# Substitutions in a minibinder against a Bacteroidota RNA-binding protein

The target was an RNA-binding protein from Bacteroidota, or possibly one domain of it.

Target sequence: MKSKIRKFEPQSVSKVLDEIIQSKALNNGITNARINELWFKLMGNNIFNYTEKISLKGKTLFVSLNNAALREELNYGKERIKKMINDQLGKETIGKVVLC

Starting minibinder: SERELRRELRLARRNYRIARREILRFRKADLAEIRETVRRFVEEDGMDPDDAEEIERLGLADIRKGYANILRKARRFYKEDVREAREEYRAAQ

Predicted complex (target, then binder):
Amino acid sequence: MKSKIRKFEPQSVSKVLDEIIQSKALNNGITNARINELWFKLMGNNIFNYTEKISLKGKTLFVSLNNAALREELNYGKERIKKMINDQLGKETIGKVVLC
Amino acid sequence: SERELRRELRLARRNYRIARREILRFRKADLAEIRETVRRFVEEDGMDPDDAEEIERLGLADIRKGYANILRKARRFYKEDVREAREEYRAAQ
Repeated sequence: MKSKIRKFEPQSVSKVLDEIIQSKALNNGITNARINELWFKLMGNNIFNYTEKISLKGKTLFVSLNNAALREELNYGKERIKKMINDQLGKETIGKVVLC
Repeated sequence: SERELRRELRLARRNYRIARREILRFRKADLAEIRETVRRFVEEDGMDPDDAEEIERLGLADIRKGYANILRKARRFYKEDVREAREEYRAAQ
């Protein structure tokens, strides 16, 4: 079985593991978790209290808020929110913020 | 006032628990993704079951380690938030 799958055998387990860990699905998962932690940390309890859901899809961060006045207020600050989170992530993970 | 402090602490605790639950939900999904990927390697690619078991064990451990770091940061911020609220209350007395 090993010889059927692996042409250069000793490296196959390590390479396969790296491919799994670096996969798009797992990178999206842990990145979403990190962004949820950053939203909790950076926005404060009042804003977080009105936050229903946060998810990153591609490079677009969707933030669902259950308060229309707050959504409108934060909409003016979308670029600052993007910058604050990307600065903490150390790269331009977020390209666009959508408040919904 | 002491009543205001209690309310602030309850809000901070609630928000921390919600944030933690969301992080754990992402972890659960990633752990399941590892298991499904390894299943396909065995069933679809004919990978050696012993290799697949080792890959799964290492992959699950790596995922748990990454999320532990995120959870630790969330917990640290929560504890600092509580400490700061109590210090502000005490300073106002």

All structures and outcomes described here were predicted by computer, and none was measured in an experiment.

## Round 1: G66->P

Binder G66, in the second helix, lay just within reach of target I30. Once proline was introduced, the design became a far weaker binder in the prediction. No reliable bound arrangement emerged. Proline cannot donate a backbone hydrogen bond, so it probably distorted the helix beside binder Y67, which hydrogen-bonded to the backbone of target G29 and I30.

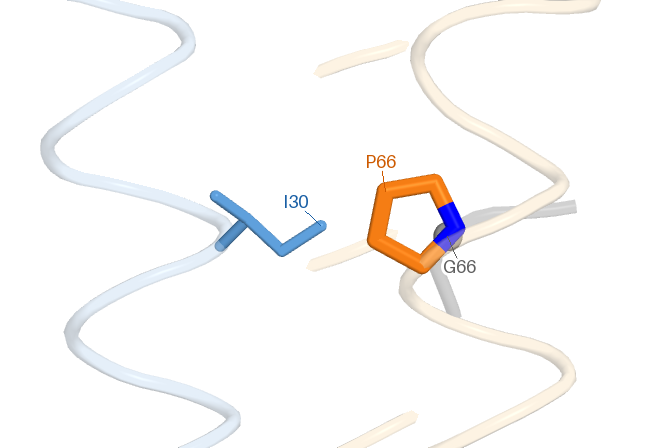
G66->P is overlaid on the earlier design's pose, with the old residue in gray, the new one in orange and target I30 in blue. The close-ups each come from a single predicted structure, whose polar contacts are dashed; the text follows the consensus of the predictions, so the two can differ.

## Round 2: G46->M

Binder G46 sat in the loop between the helices and had no consistent contact with the target. With methionine there, the starting design was predicted to remain the better binder by far. The variant could not be placed with confidence. Contacts did not explain this, but glycine allows backbone angles that other residues resist, and the turn may have needed them.

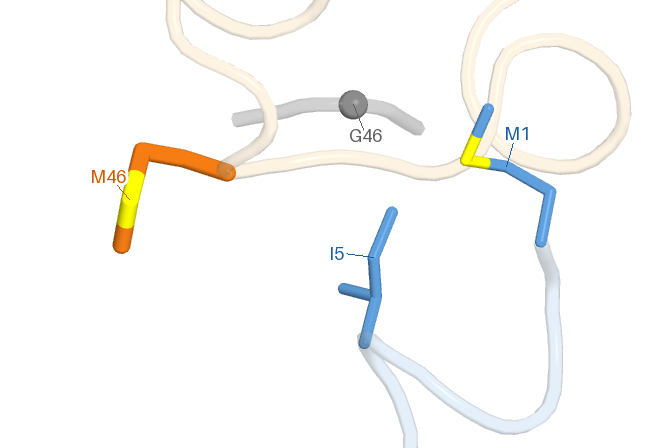
G46->M is shown on the earlier pose with target M1 and I5.

## Round 3: G59->M

Binder G59, in the second helix, only grazed target L17. Under the substitution to methionine, predicted affinity moved sharply downward. The model settled on no clear complex. A likely reason is that glycine let the helix approach the target closely, leaving no room for a long side chain.

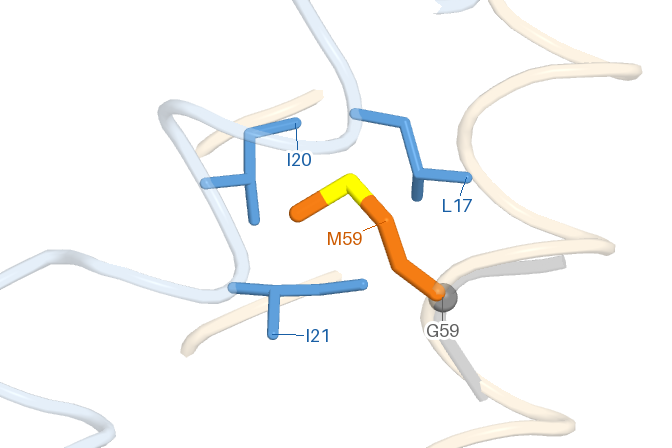
G59->M is laid onto the earlier pose beside target L17, I20 and I21.

## Round 4: N15->D and F26->Q

Both positions lay in the binder's first helix. N15 rested against target F40 and F48 and hydrogen-bonded to the side chain and backbone of target N45, while F26 covered target N32 and A33. Once both substitutions were introduced, computed binding became much weaker.

The new contacts were uncertain. Aspartate lacks asparagine's side-chain hydrogen-bond donor, and glutamine lacks phenylalanine's flat nonpolar face, so either loss could have been responsible.

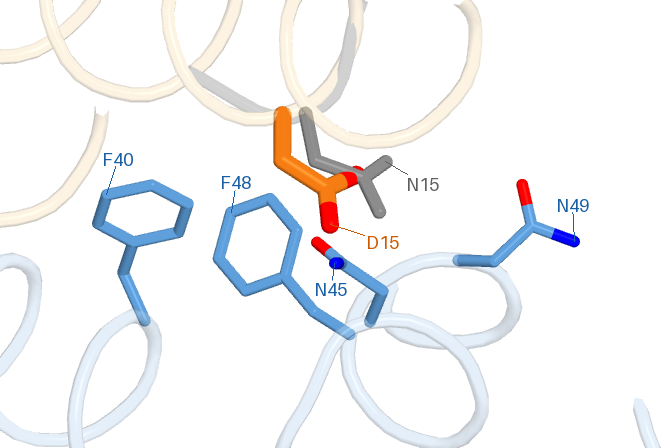
N15->D appears on the earlier pose among target F40, N45, F48 and N49.

## Round 5: D62->Q

Binder D62, in the second helix, leaned against target I21. With glutamine in its place, the starting design was outperformed in predicted binding, and the variant became the working design.

Q62 kept the contact with target I21, and binder I63 now met that residue too. A longer, neutral side chain probably suited this hydrophobic surface better than a carboxylate, which is costly to shield from water.

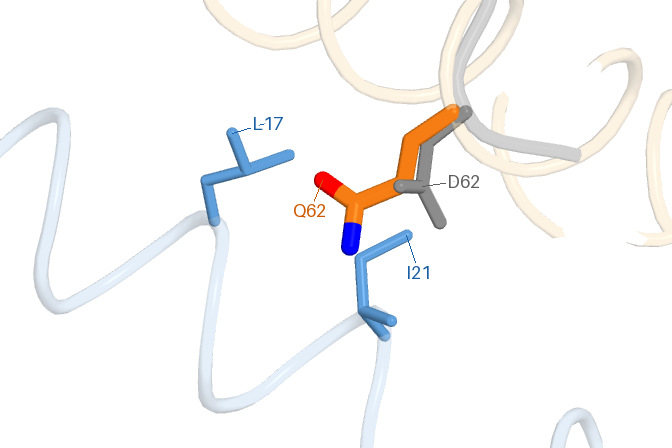
D62->Q is shown with target L17 and I21.

## Round 6: A12->L

Binder A12, in the first helix, made only glancing contact with target N45. Under the change to leucine, modelled affinity fell steeply. No dependable complex remained to inspect. The larger side chain may have crowded target N45, the hydrogen-bonding partner of binder N15.

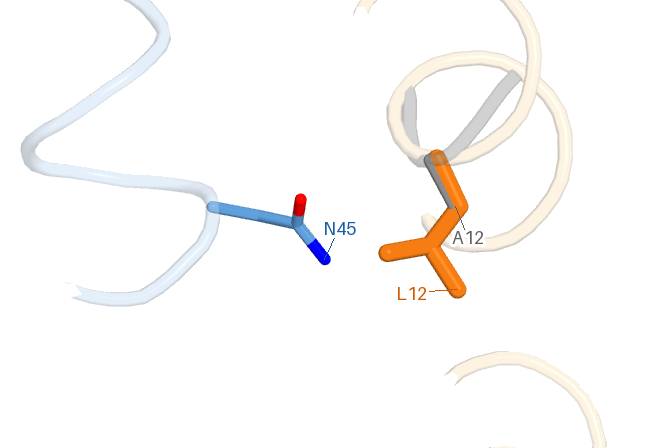
A12->L is overlaid on the earlier pose next to target N45.

## Round 7: F41->V

Binder F41, late in the first helix, lay against target V16 and I20. Once valine was introduced, the design was predicted to bind far more weakly. Its position on the target became uncertain. Valine is also hydrophobic, but it was probably too short to cover this patch, and its branching near the backbone suits helices less well.

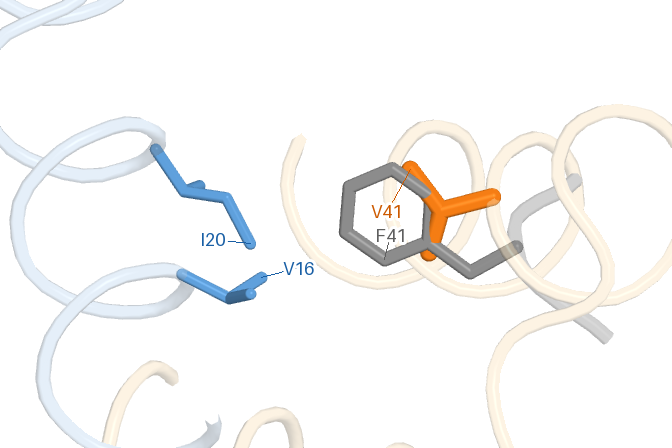
F41->V is set on the earlier pose with target V16 and I20.

## Round 8: N15->V

This time binder N15 was changed alone, at its site against target F40, F48 and N45. With valine in the variant, the working design remained much the better predicted binder. No trustworthy contacts could be read. Valine's side chain cannot hydrogen-bond, which suggested that nonpolar contact with the two target rings could not replace the bonds to N45.

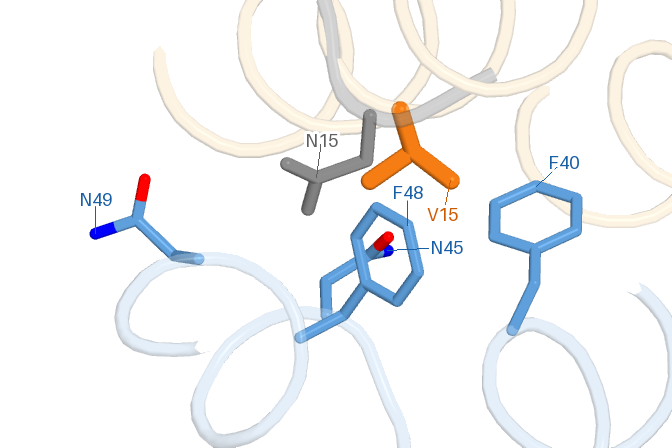
N15->V is laid onto the earlier pose among target F40, N45, F48 and N49.

## Round 9: F26->E

The ring of binder F26 lay across target N32 and A33. Under the substitution to glutamate, expected affinity moved far downward. The model found no convincing placement. A flexible, charged side chain was probably a poor substitute for a ring covering the methyl group of target A33.

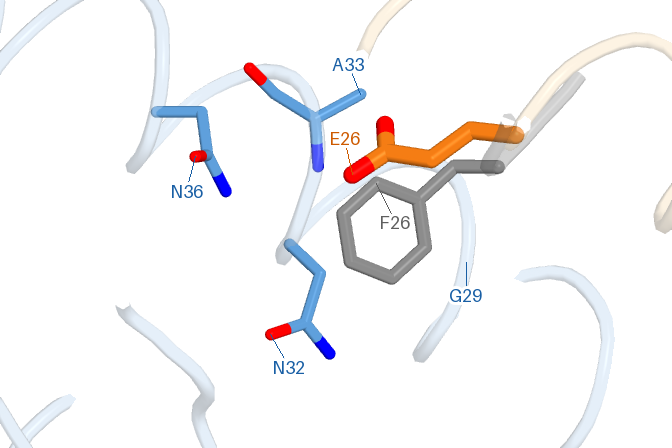
F26->E appears on the earlier pose with target G29, N32, A33 and N36.

## Round 10: A74->I

Binder A74, in the second helix, scarcely reached target E37 and F40. Once isoleucine was introduced, the design became a tighter binder in the model, and I74 joined Q62 in the working design.

I74 now pressed against both target residues. Binder F77 gained contact with target E37, while binder N15 lost its contact with target F40. Isoleucine probably filled spare room between the target's aromatic ring and the nonpolar stem of its glutamate.

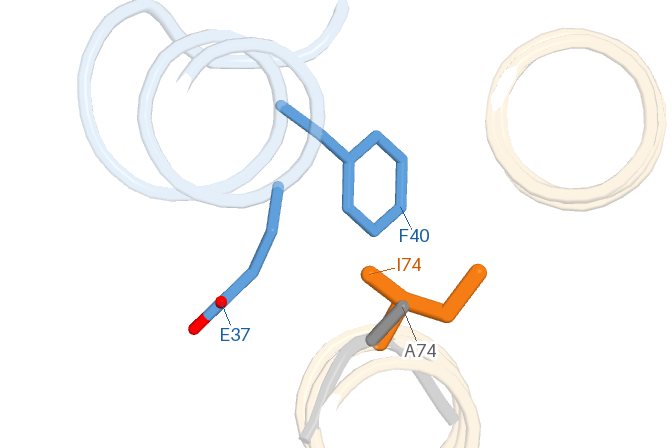
A74->I is shown with target E37 and F40.

## Round 11: I63->T and K73->R

In the binder's second helix, I63 touched target I21 and L26, while K73 lay against target E37, near the like charge of target R34. When both substitutions went ahead, the working design was outperformed in predicted binding, and both were carried forward.

T63 only brushed its former partners. R73 stayed close to target R34 but added a salt bridge to its contact with target E37. Arginine's longer reach and broad charged group may have outweighed the reduced packing at position 63, although neither substitution was tested alone.

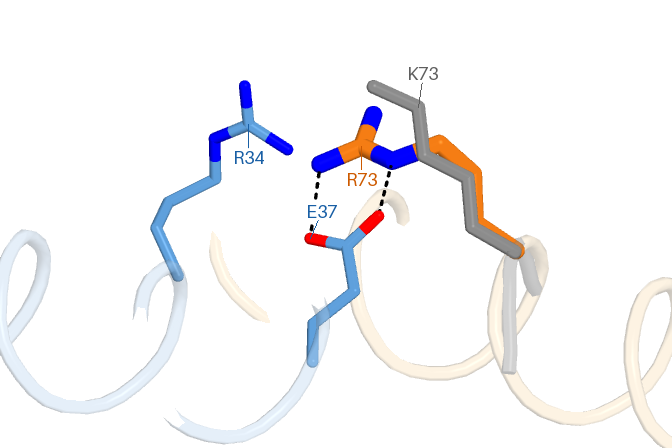
K73->R is shown with target R34 and E37.

## Round 12: I23->L

Binder I23, in the first helix, nestled against target A33 and E37. Under the change to leucine, computed affinity dropped a long way. The bound arrangement was no longer well defined. These side chains share their size and nonpolar character but branch at different carbons, so the fit probably depended on shape.

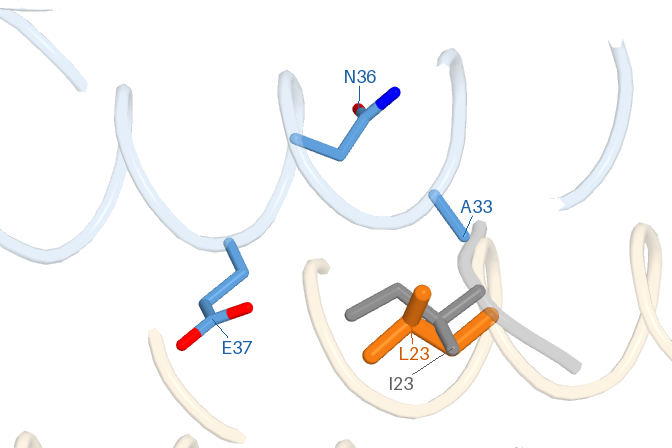
I23->L is overlaid on the earlier pose beside target A33, N36 and E37.

## Round 13: F77->L

Binder F77, in the second helix, spanned target E37, F40 and K41. Once leucine was introduced, predicted binding became far weaker. The variant had no reliable placement. Leucine kept the hydrophobicity but perhaps lacked the reach and flat face needed to meet all three residues.

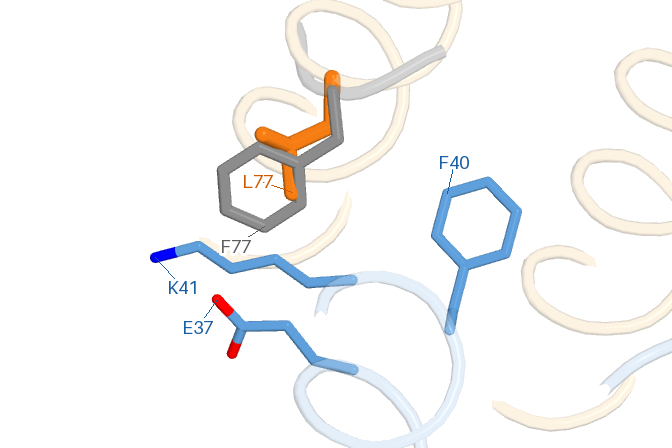
F77->L is set on the earlier pose with target E37, F40 and K41.

## Round 14: F77->D

The same binder ring, lying on target E37, F40 and K41, was next replaced by aspartate. The working design stayed the better binder by a wide predicted margin. Again no clear complex emerged. Loss of the ring could account for both results at this position, and aspartate may also have been repelled by target E37.

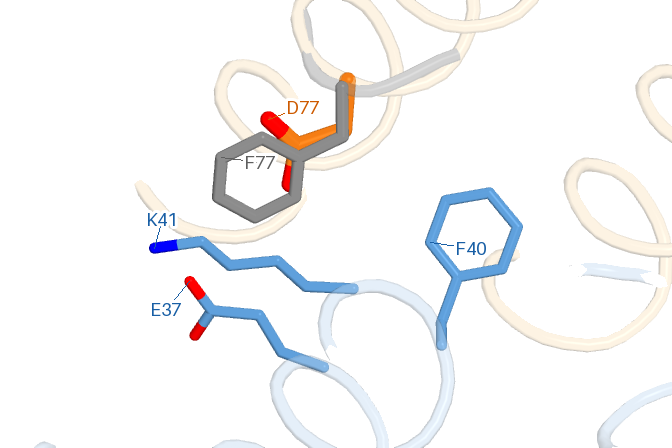
F77->D appears on the earlier pose beside target E37, F40 and K41.

## Round 15: D48->T

Binder D48 sat in the connecting loop without a regular partner on the target. Under the substitution to threonine, predicted affinity hardly moved, and the working design kept D48. T48 made no lasting contact either. This side chain apparently mattered little to the interface.

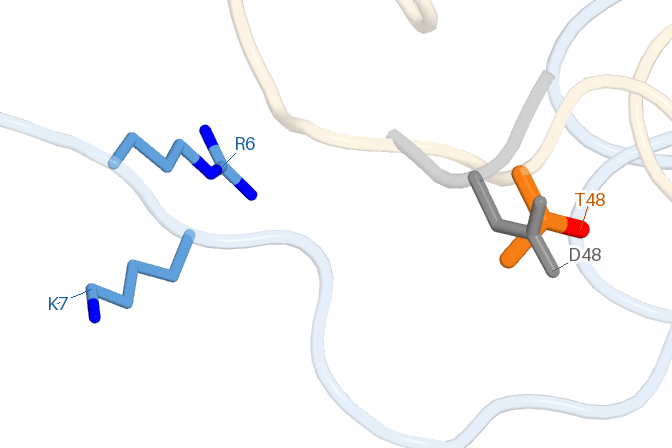
D48->T is shown with target R6 and K7.

## Round 16: N15->R and I34->A

In the working design's first helix, N15 hydrogen-bonded to target N45 and touched target F48 and, once again, F40. Binder I34 rested on target L26. Once both substitutions were introduced, the design became a much weaker binder in the model.

R15 lay against target F40, N45 and F48, hydrogen-bonding to N45 and the backbone of F40. A34 lost target L26 and only skimmed target I20. Binder F41 gained target E19 and binder M47 gained target V16, but binder L11 lost target N45 and N49, and binder A19 lost target F48. The first helix may have shifted because of the bulkier arginine, the smaller alanine or both.

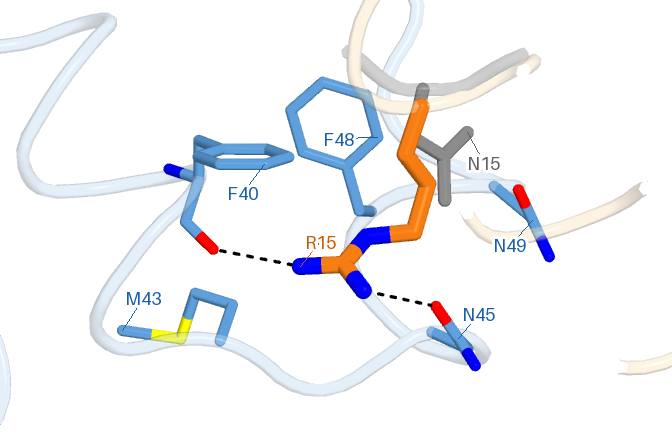
N15->R is shown among target F40, M43, N45, F48 and N49.

## Round 17: A12->E

Binder A12, at the fringe of target N45, was now changed to glutamate. The working design was predicted to remain far the better binder. The variant's contacts could not be established. Since nonpolar leucine and charged glutamate fared alike, lack of space was the simplest inference.

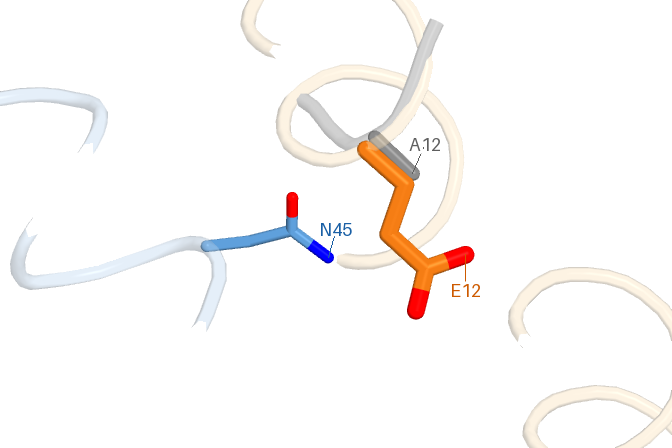
A12->E is laid onto the earlier pose next to target N45.

## Round 18: F26->Q and D30->Q

In the binder's first helix, F26 met target N32 and A33, and D30 touched target L26. Under the two substitutions, modelled affinity moved steeply downward. No credible bound structure resulted. Losing the ring was a plausible cause, given round 9, but the effect of D30->Q could not be separated from it.

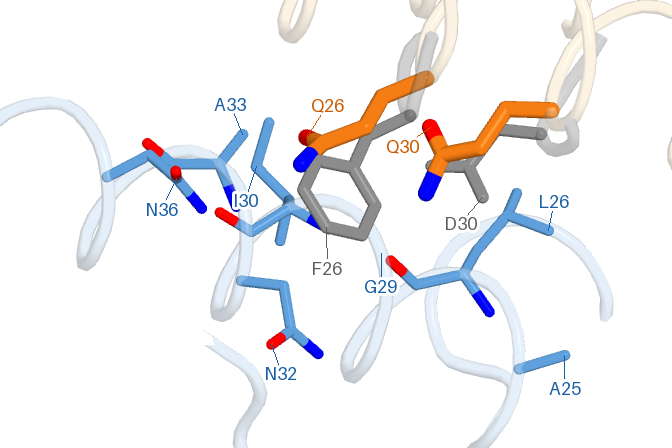
F26->Q and D30->Q are overlaid on the earlier pose with target A25, L26, G29, I30, N32, A33 and N36.

## The final design

The best design was the working design from round 11, which carried D62->Q, I63->T, K73->R and A74->I. It was predicted to bind far better than the starting design, and its interface was modelled with confidence.

Final sequence: SERELRRELRLARRNYRIARREILRFRKADLAEIRETVRRFVEEDGMDPDDAEEIERLGLAQTRKGYANILRRIRRFYKEDVREAREEYRAAQ

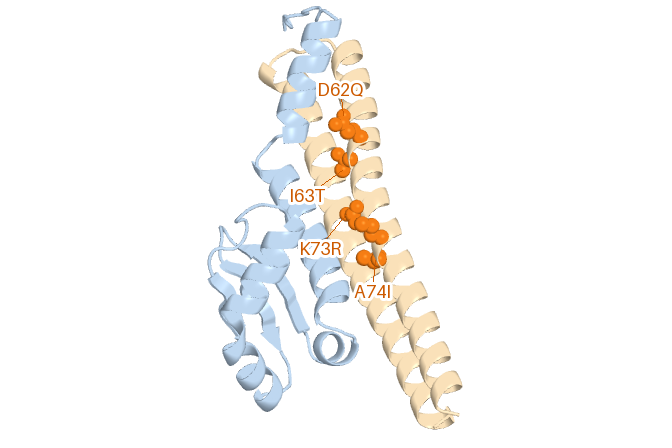
The whole final complex is shown with the target in pale blue, the binder in pale orange and the side chains that differ from the start as orange spheres.

## What this target wants from a binder

The predictions favored two helices presenting a closely fitted, largely nonpolar face. They preferred aromatic rings at binder F26, over target N32 and A33, at binder F41, over target V16 and I20, and at binder F77, over target E37, F40 and K41. Isoleucine was preferred to leucine at binder position 23 and to alanine at position 74.

Among the binder's polar residues, the predictions favored asparagine at 15, hydrogen-bonded to target N45, and neutral glutamine at 62, beside target I21. Arginine at 73, paired with target E37, was favored in combination with threonine at 63. Binder Y67 and I70 also held the region around target I30 and A33, and binder I55 and L58 covered target V13, V16 and L17, but no round tested them.

The predictions argued against removing the three phenylalanine rings, even for smaller hydrophobic side chains, and against enlarging binder A12 or G59, replacing the loop's G46 with methionine, or putting proline into the helix at 66. Light contact alone was a poor guide to spare room, since added bulk improved predicted binding at position 74 but greatly weakened it at 12 and 59.